A binder for this site on ubiquitin-like small modifier protein 1, from Candidatus Binatus sp., faced a mixed surface. Methionine, leucine and valine side chains lay among charged residues on a helix and the neighbouring strands and loops, so covering the nonpolar groups also meant accommodating polar ones that would otherwise be in water.

Target sequence: MSIAMVFHLPSALRRFAGDNEVVEMGLALDVRMTISDAFVMLGGDYPAIRQRVLDDQNNIRRHVNVFVNGENVRFMQGGQTQVSNDSEVWIYPALSGG

Starting nanobody (VHH) sequence: QVQLQESGGGLVQAGGSLRVSCAASGRSVSDYAMAWFRQAPGKEREFLAAMFPLGSTNYGDSVRGRFTISRDYAKNSVDLQLDGLRPEDTAVYYCAAVDPPHGTPVLDGKIYWGQGTQVTVSS

A model of the two together, with the target as the first chain:
Amino acid sequence: MSIAMVFHLPSALRRFAGDNEVVEMGLALDVRMTISDAFVMLGGDYPAIRQRVLDDQNNIRRHVNVFVNGENVRFMQGGQTQVSNDSEVWIYPALSGG
Amino acid sequence: QVQLQESGGGLVQAGGSLRVSCAASGRSVSDYAMAWFRQAPGKEREFLAAMFPLGSTNYGDSVRGRFTISRDYAKNSVDLQLDGLRPEDTAVYYCAAVDPPHGTPVLDGKIYWGQGTQVTVSS
């Protein structure tokens, strides 16, 4: 059985992933990592997604919301929130006025 | 493509310490999840430690507290400090660089293996 971390992309990011709504990343190593490390590793194949989510200090940008298994990481450990191969990640831009 | 070369193995007495090193060429060690494994004859390859690009670490239960993974950016290497060695730690120690699988959950993130370095712990 193959288990992968699933990244659900907002419309603004899909063009950097071949217009796919979802990108999957499975490590051959079944261990936990931080969500910030997960985005750095995802950036190996999808550098534009990493750049739009992480700033130059590898922090999640303030205008980007990241949910792990349904919970916003801002209310968890932020960029240090732990994820694994079976985690579901949702990426949203922060809501602009509206 | 990354190439990995381990060094630092050898013969050491029980209770002793050893430092094995994994030098990477072609790419930075911070581009990968870097890991150490070991394999004794007739046994399955065993996970020991991993270091992720931003520096977080994870250890196998059998070595937690005895082995320490670290990274040297100047040498582009990932090292494993082996303390409190026992004869059952005798094995070939392998460095690995782990890519995520691209867009496909069904098979293989690529693992790039070094050739291994022998660690022998005498009783």
């Amino acid at each position: 059985m193959s288990i992968a971390m699933v990244f659900h992309l907002p419309s603004a990011l899909r063009r950097f992933a071949g217009d796919n709504e979802v990108v999957e990343m499975g490590l051959a190593l079944d261990v936990r990592m931080t969500i910030s490390d997960a985005f750095v590793m995802l950036g190996g194949d999808y550098p534009a997604i990493r750049q739009r989510v992480l700033d130059d200090q590898n922090n999640i940008r303030r205008h980007v919301n990241v949910f792990v298994n349904g919970e916003n990481v801002r209310f968890m450990q932020g960029g240090q929130t732990q994820v694994s191969n079976d985690s579901e990640v949702w990426i949203y831009p922060a809501l602009s006025g509206g | 493509q990354v190439q990995l070369q381990e060094s630092g193995g050898g013969l050491v007495q029980a209770g002793g310490s050893l430092r094995v090193s994994c030098a990477a060429s072609g790419r930075s060690v911070s581009d990968y999840a870097m890991a150490w494994f070991r394999q004794a004859p007739g046994k399955e390859r065993e996970f020991l430690a991993a270091m992720f690009p931003l520096g977080s670490t994870n250890y196998g239960d059998s070595v937690r507290g005895r082995f320490t993974i670290s990274r040297d950016y100047a040498k582009n290497s990932v090292d494993l400090q082996l303390d409190g060695l026992r004869p059952e730690d005798t094995a070939v120690y392998y460095c690995a660089a782990v890519d995520p699988p691209h867009g496909t959950p069904v098979l293989d993130g690529k693992i790039y293996w070094g050739q291994g370095t022998q660690v022998t712990v005498s009783s």

All structures and outcomes here were predicted by a model, not measured, and real binding may differ. Numbering is sequential along each chain and follows no antibody scheme.

At the start, the binder's CDR2 lay against the target helix around D37, V40 and M41, while its framework residues F37 and F47 covered the target loop at L29 and V31. Each step mutated the working design, meaning the best binder up to that point.

## Step 1: P105L

P105L replaced a CDR3 proline that had no consistent contact with the target. Per the model, it probably impaired recognition, and it was dropped. The variant could not be placed reliably. Proline restricts the backbone, so it may have been helping to shape the loop.

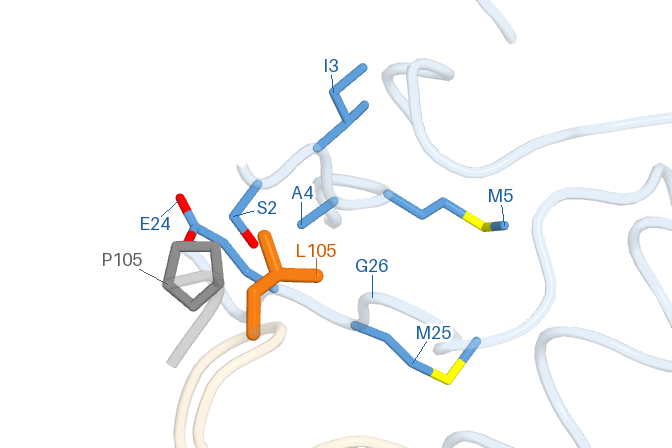
P105L overlaid on the earlier pose near target E24, M25 and G26, with the old side chain gray, the new one orange and target residues blue. Only one of the repeated predictions is pictured each time, with dashes for its possible hydrogen bonds; only those that persist from model to model count as bonds in the text.

## Step 2: P53E

P53E put glutamate where a CDR2 proline had rested on target V40 and M41. With this mutation, recognition was expected to deteriorate sharply, so proline stayed. No dependable binding mode emerged. A charge probably suited this nonpolar patch poorly, and the loop also lost a constraint.

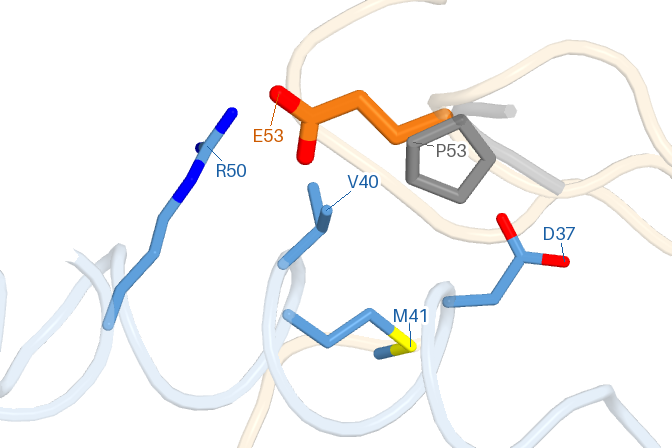
P53E beside target D37, V40, M41 and R50.

## Step 3: P53L

P53L tried leucine in the same place, against target V40 and M41. The prediction read as a large loss for binding, and it was set aside. The pose was again uncertain. Since charged and nonpolar replacements both fared badly, proline's compact ring probably mattered more than hydrophobicity alone.

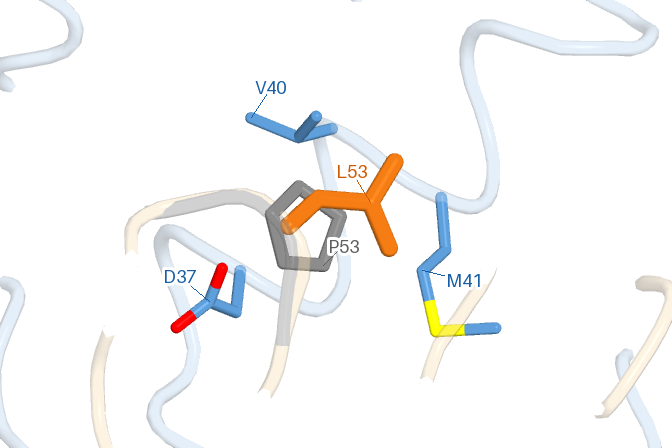
P53L beside target D37, V40 and M41.

## Step 4: N58D

N58D made an acid of the binder's CDR2 asparagine, which had only grazed target V31 and R32. According to the model, this probably enhanced recognition, and it entered the working design. D58 packed against target V31 and hydrogen-bonded to the backbone of R32. Binder S56 added a backbone hydrogen bond to target D37, and binder V106 met target G26. A carboxylate is a good hydrogen-bond acceptor and may have helped seat CDR2.

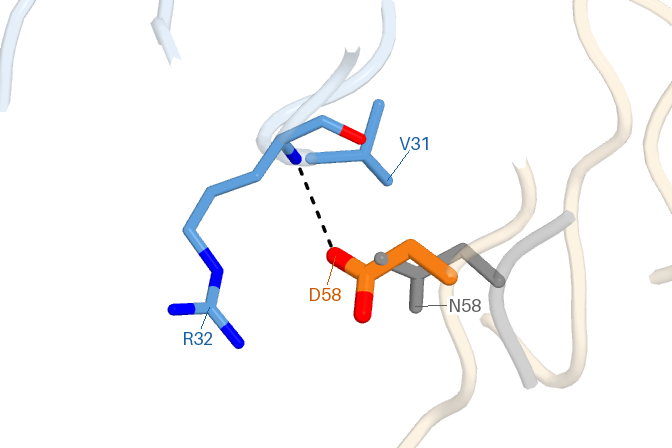
Binder N58D with target V31 and R32.

## Step 5: F52V and L54Y

F52V and L54Y changed CDR2 together. F52 had contacted target L27, V31, M33 and D37, while L54 had lain against target S36, D37, V40 and N58, its backbone bonded to D37. With both made, recognition was predicted to deteriorate greatly, and neither was kept. No trustworthy pose remained. Valine may have left a gap and tyrosine may have crowded the helix, but their effects could not be separated.

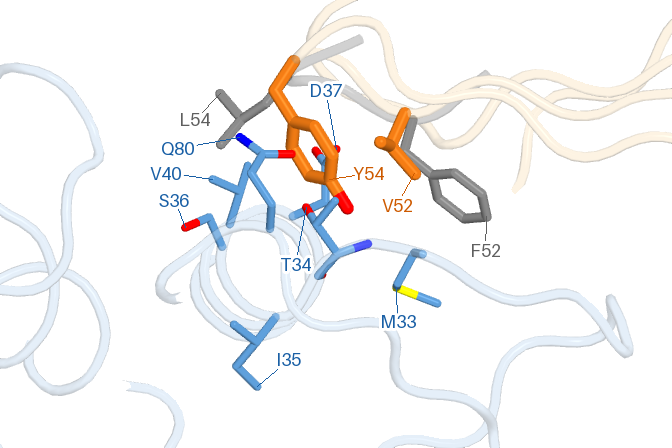
F52V and L54Y overlaid on the earlier pose near target M33, S36, D37 and V40.

## Step 6: Y32F and P101R

Y32F removed a hydroxyl from a CDR1 residue that brushed target M41, and P101R replaced a CDR3 proline resting on target M25. The pair amounted to a large predicted gain for binding, and both were carried forward.

F32 had no persistent contact, and R101 only skimmed target G44 and D45. Binder F52 gained target M41, but binder V98, H102 and I111 lost their respective interactions with target L29, D45 and A28. Arginine may have complemented the acidic surface, though the contacts did not explain so large a gain, and neither mutation could be credited alone.

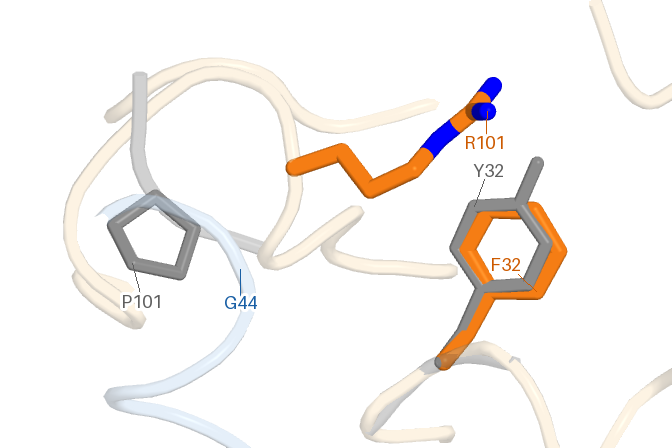
Y32F and P101R with target G44, the old binder overlaid on the new pose.

## Step 7: G55H

G55H added a side chain to a CDR2 glycine in marginal contact with target D37. Per the model, it probably impaired recognition, and glycine stayed. Histidine engaged D37 no further, although binder V98 and I111 regained target L29 and A28. The contacts left the loss unexplained, but the turn may have needed glycine's backbone freedom.

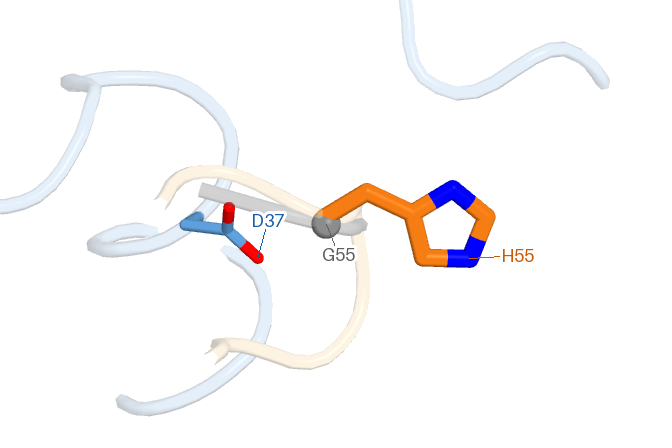
G55H next to target D37.

## Step 8: L54I

L54I exchanged leucine for its isomer where it covered target S36, D37, V40 and N58. With this swap, recognition was expected to worsen markedly, and it was discarded. Isoleucine retained those partners and the backbone hydrogen bond to D37, but binder F52 lost target M41. Branching nearer the backbone may have disturbed the fit of CDR2.

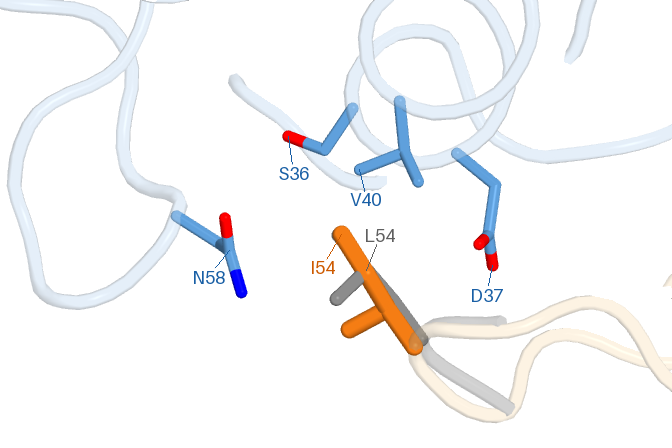
L54I against target S36, D37, V40 and N58.

## Step 9: P100L

P100L replaced a CDR3 proline that sat on target M41. This counted as a predicted loss for binding and was not adopted. Leucine still reached M41, but the binder shifted and its F52 lost that same methionine. The proline probably helped hold an arrangement in which both loops could share it.

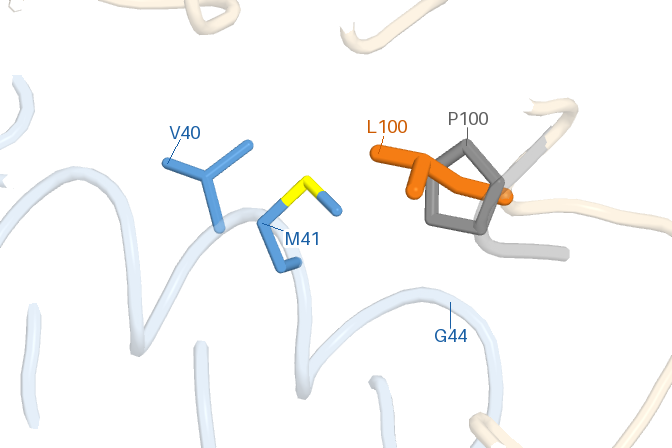
P100L near target V40, M41 and G44.

## Step 10: G103V

G103V placed valine at a CDR3 position with no stable target contact. The model indicated that it probably enhanced recognition, and it joined the working design. V103 packed against target M25 and L27, while binder R101, T104 and L107 gained packing with target G44, Y46 and L27, respectively. A small hydrophobic group apparently covered unused nonpolar surface and may have settled the surrounding loop.

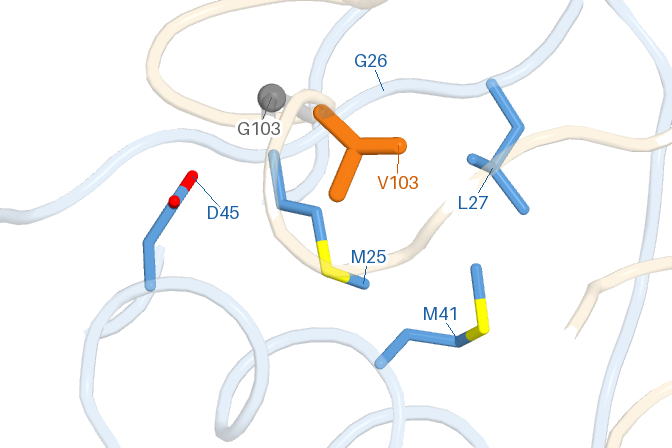
G103V among target M25, G26, L27, M41 and D45.

## Step 11: L107G

L107G removed a CDR3 side chain lying along target G26, L27 and A28, at a position whose backbone bonded to that of G26. With it gone, recognition was predicted to continue essentially unaltered, and the working design kept leucine. Glycine made no lasting contact, but binder V106 picked up target A4, E24 and M25, which may have compensated.

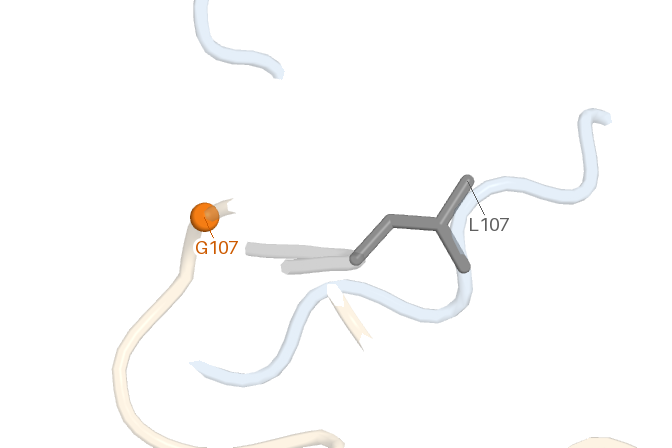
L107G with the old binder overlaid on the new pose and no target residue close enough to draw.

## Step 12: P100D

P100D put aspartate in place of the proline on target M41. The computed result was a large loss for binding, so proline remained. D100 still touched M41, but binder V103 lost target L27. Losing the ring probably loosened CDR3, and a charge beside methionine may have added a desolvation cost.

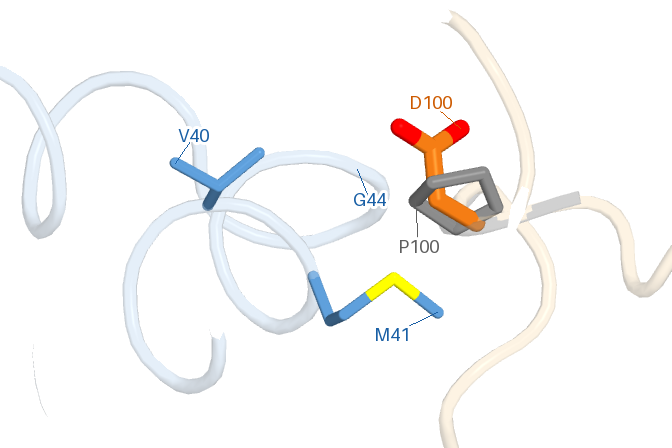
P100D near target V40, M41 and G44.

## Step 13: P100L and R101Q

P100L and R101Q altered neighbours that had contacted target M41 and G44, respectively. Per the model, the pair probably impaired recognition severely, and both were dropped. L100 retained M41 and formed a backbone-to-backbone hydrogen bond with target G44, which Q101 scarcely reached. Binder V103 lost target L27, and binder T104 lost its hydrogen bond to target D45 and its packing with Y46. The disturbance seemed to spread along CDR3, though R101Q was never tested alone.

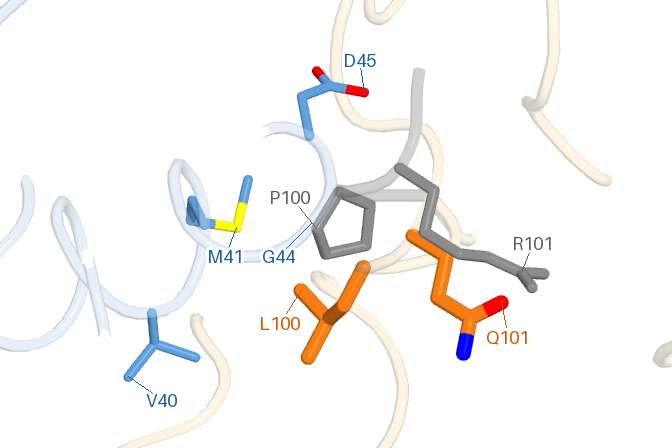
P100L and R101Q with target V40, M41, G44 and D45.

## Step 14: T104M

T104M replaced a CDR3 threonine that packed against target M25 and Y46 and hydrogen-bonded to D45 through both side chain and backbone. With methionine there, recognition was expected to deteriorate, and threonine stayed. M104 contacted target E24, M25, D45 and Y46 but kept only the backbone bond, while binder L107 lost target L27. Broader packing apparently did not make up for the missing hydroxyl.

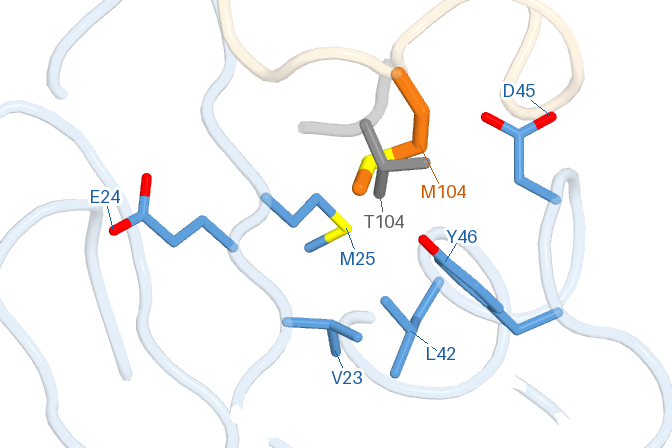
T104M among target E24, M25, D45 and Y46.

## Step 15: F52Y

F52Y added a hydroxyl to the CDR2 ring surrounded by target L27, V31, M33, D37 and M41. It registered as a large predicted loss for binding and was not retained. Tyrosine lost L27 and M41, and binder L107 also came away from target L27. This mostly nonpolar hollow probably had little room for an added polar group.

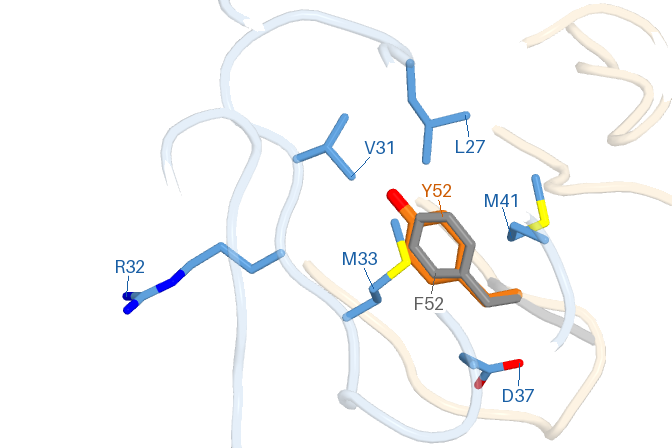
F52Y among target L27, V31, M33, D37 and M41.

## Step 16: T104Y

T104Y introduced an aromatic ring where threonine had engaged target M25, D45 and Y46. By the model's account, it probably impaired recognition greatly, and it was left out. Y104 held no regular contact with the target. Although tyrosine has a hydroxyl, it was likely too bulky to take threonine's place.

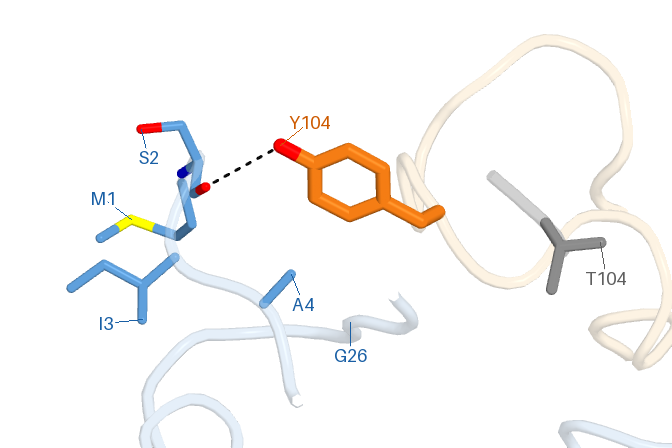
T104Y near target M1, S2, I3, A4 and G26, the old binder overlaid on the new pose.

## Step 17: V98I and V106N

V98I and V106N changed two CDR3 valines, the first in light contact with target L27 and M41, the second with target I3 and G26. With both made, recognition was predicted to improve, and the working design took them on. I98 also brushed target L29, while N106 added faint contacts with target S2, A4 and E24. Each may have suited its surroundings better, but these weak contacts neither explained the gain nor showed which mutation supplied it.

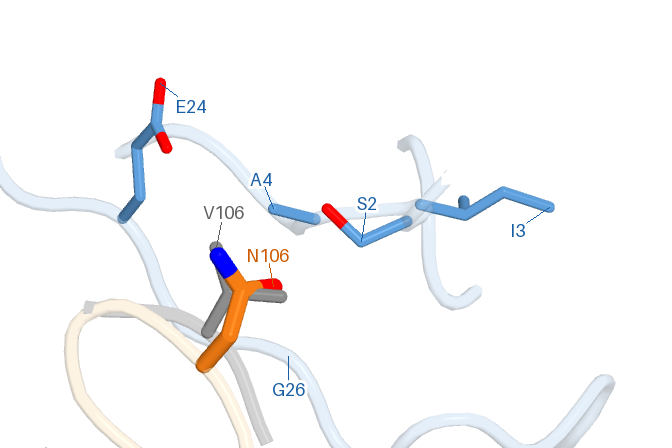
V106N near target S2, I3, A4, E24 and G26.

## Step 18: T104D

T104D put an acid in place of the threonine that lay against target M25 and Y46 and bonded to D45. The prediction came out as a loss for binding, and threonine was kept. D104 only grazed D45. Binder P105 and L107 lost their backbone bonds to target G26, and L107 lost target L27, although binder I98 gained target L29. The two acids may have repelled each other, and all three replacements suggested a need for threonine's small size and hydroxyl together.

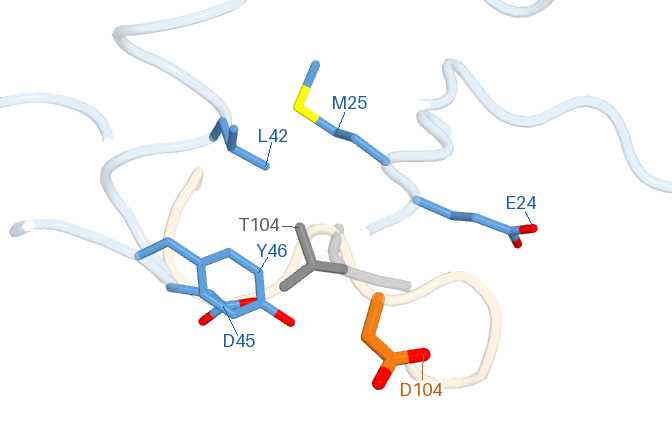
T104D near target E24, M25, L42, D45 and Y46.

## The resulting design and the target's preferences

The best design came from step 17 and carried Y32F, N58D, V98I, P101R, G103V and V106N. It was predicted to bind far better than the start, with a confidently modelled interface.

Final sequence: QVQLQESGGGLVQAGGSLRVSCAASGRSVSDFAMAWFRQAPGKEREFLAAMFPLGSTDYGDSVRGRFTISRDYAKNSVDLQLDGLRPEDTAVYYCAAIDPRHVTPNLDGKIYWGQGTQVTVSS

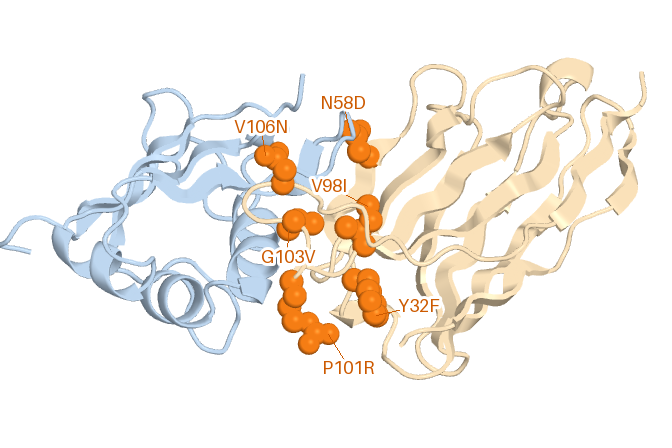
The whole final complex, with the target pale blue, the binder pale orange and side chains that differ from the start as orange spheres.

The predictions favored a closely fitted nonpolar core in CDR2: phenylalanine at binder position 52 among target L27, V31, M33 and M41, with proline at 53 and leucine at 54 against the helix. Beside these, they preferred glycine at 55 and aspartate at 58, which bonded to the backbone of target R32. Binder S56 hydrogen-bonded to target D37, and binder A33, F37 and F47 added packing, but these positions were never varied.

In CDR3, the predictions favored proline at 100 on target M41, a small hydrophobic side chain at 103 on target M25 and L27, and threonine at 104 to reach target D45 and Y46. The loop's backbone paired with target M25 and G26, while the side chain at binder position 107 appeared dispensable. Binder F32 with R101, and I98 with N106, were supported only as pairs.

The binder changes to avoid, according to the predictions, were replacing the prolines at 53, 100 or 105, placing acids at 53, 100 or 104, and adding bulk at 55 or 104. In the core, even an extra hydroxyl at 52 or a shifted methyl group at 54 carried a large predicted cost.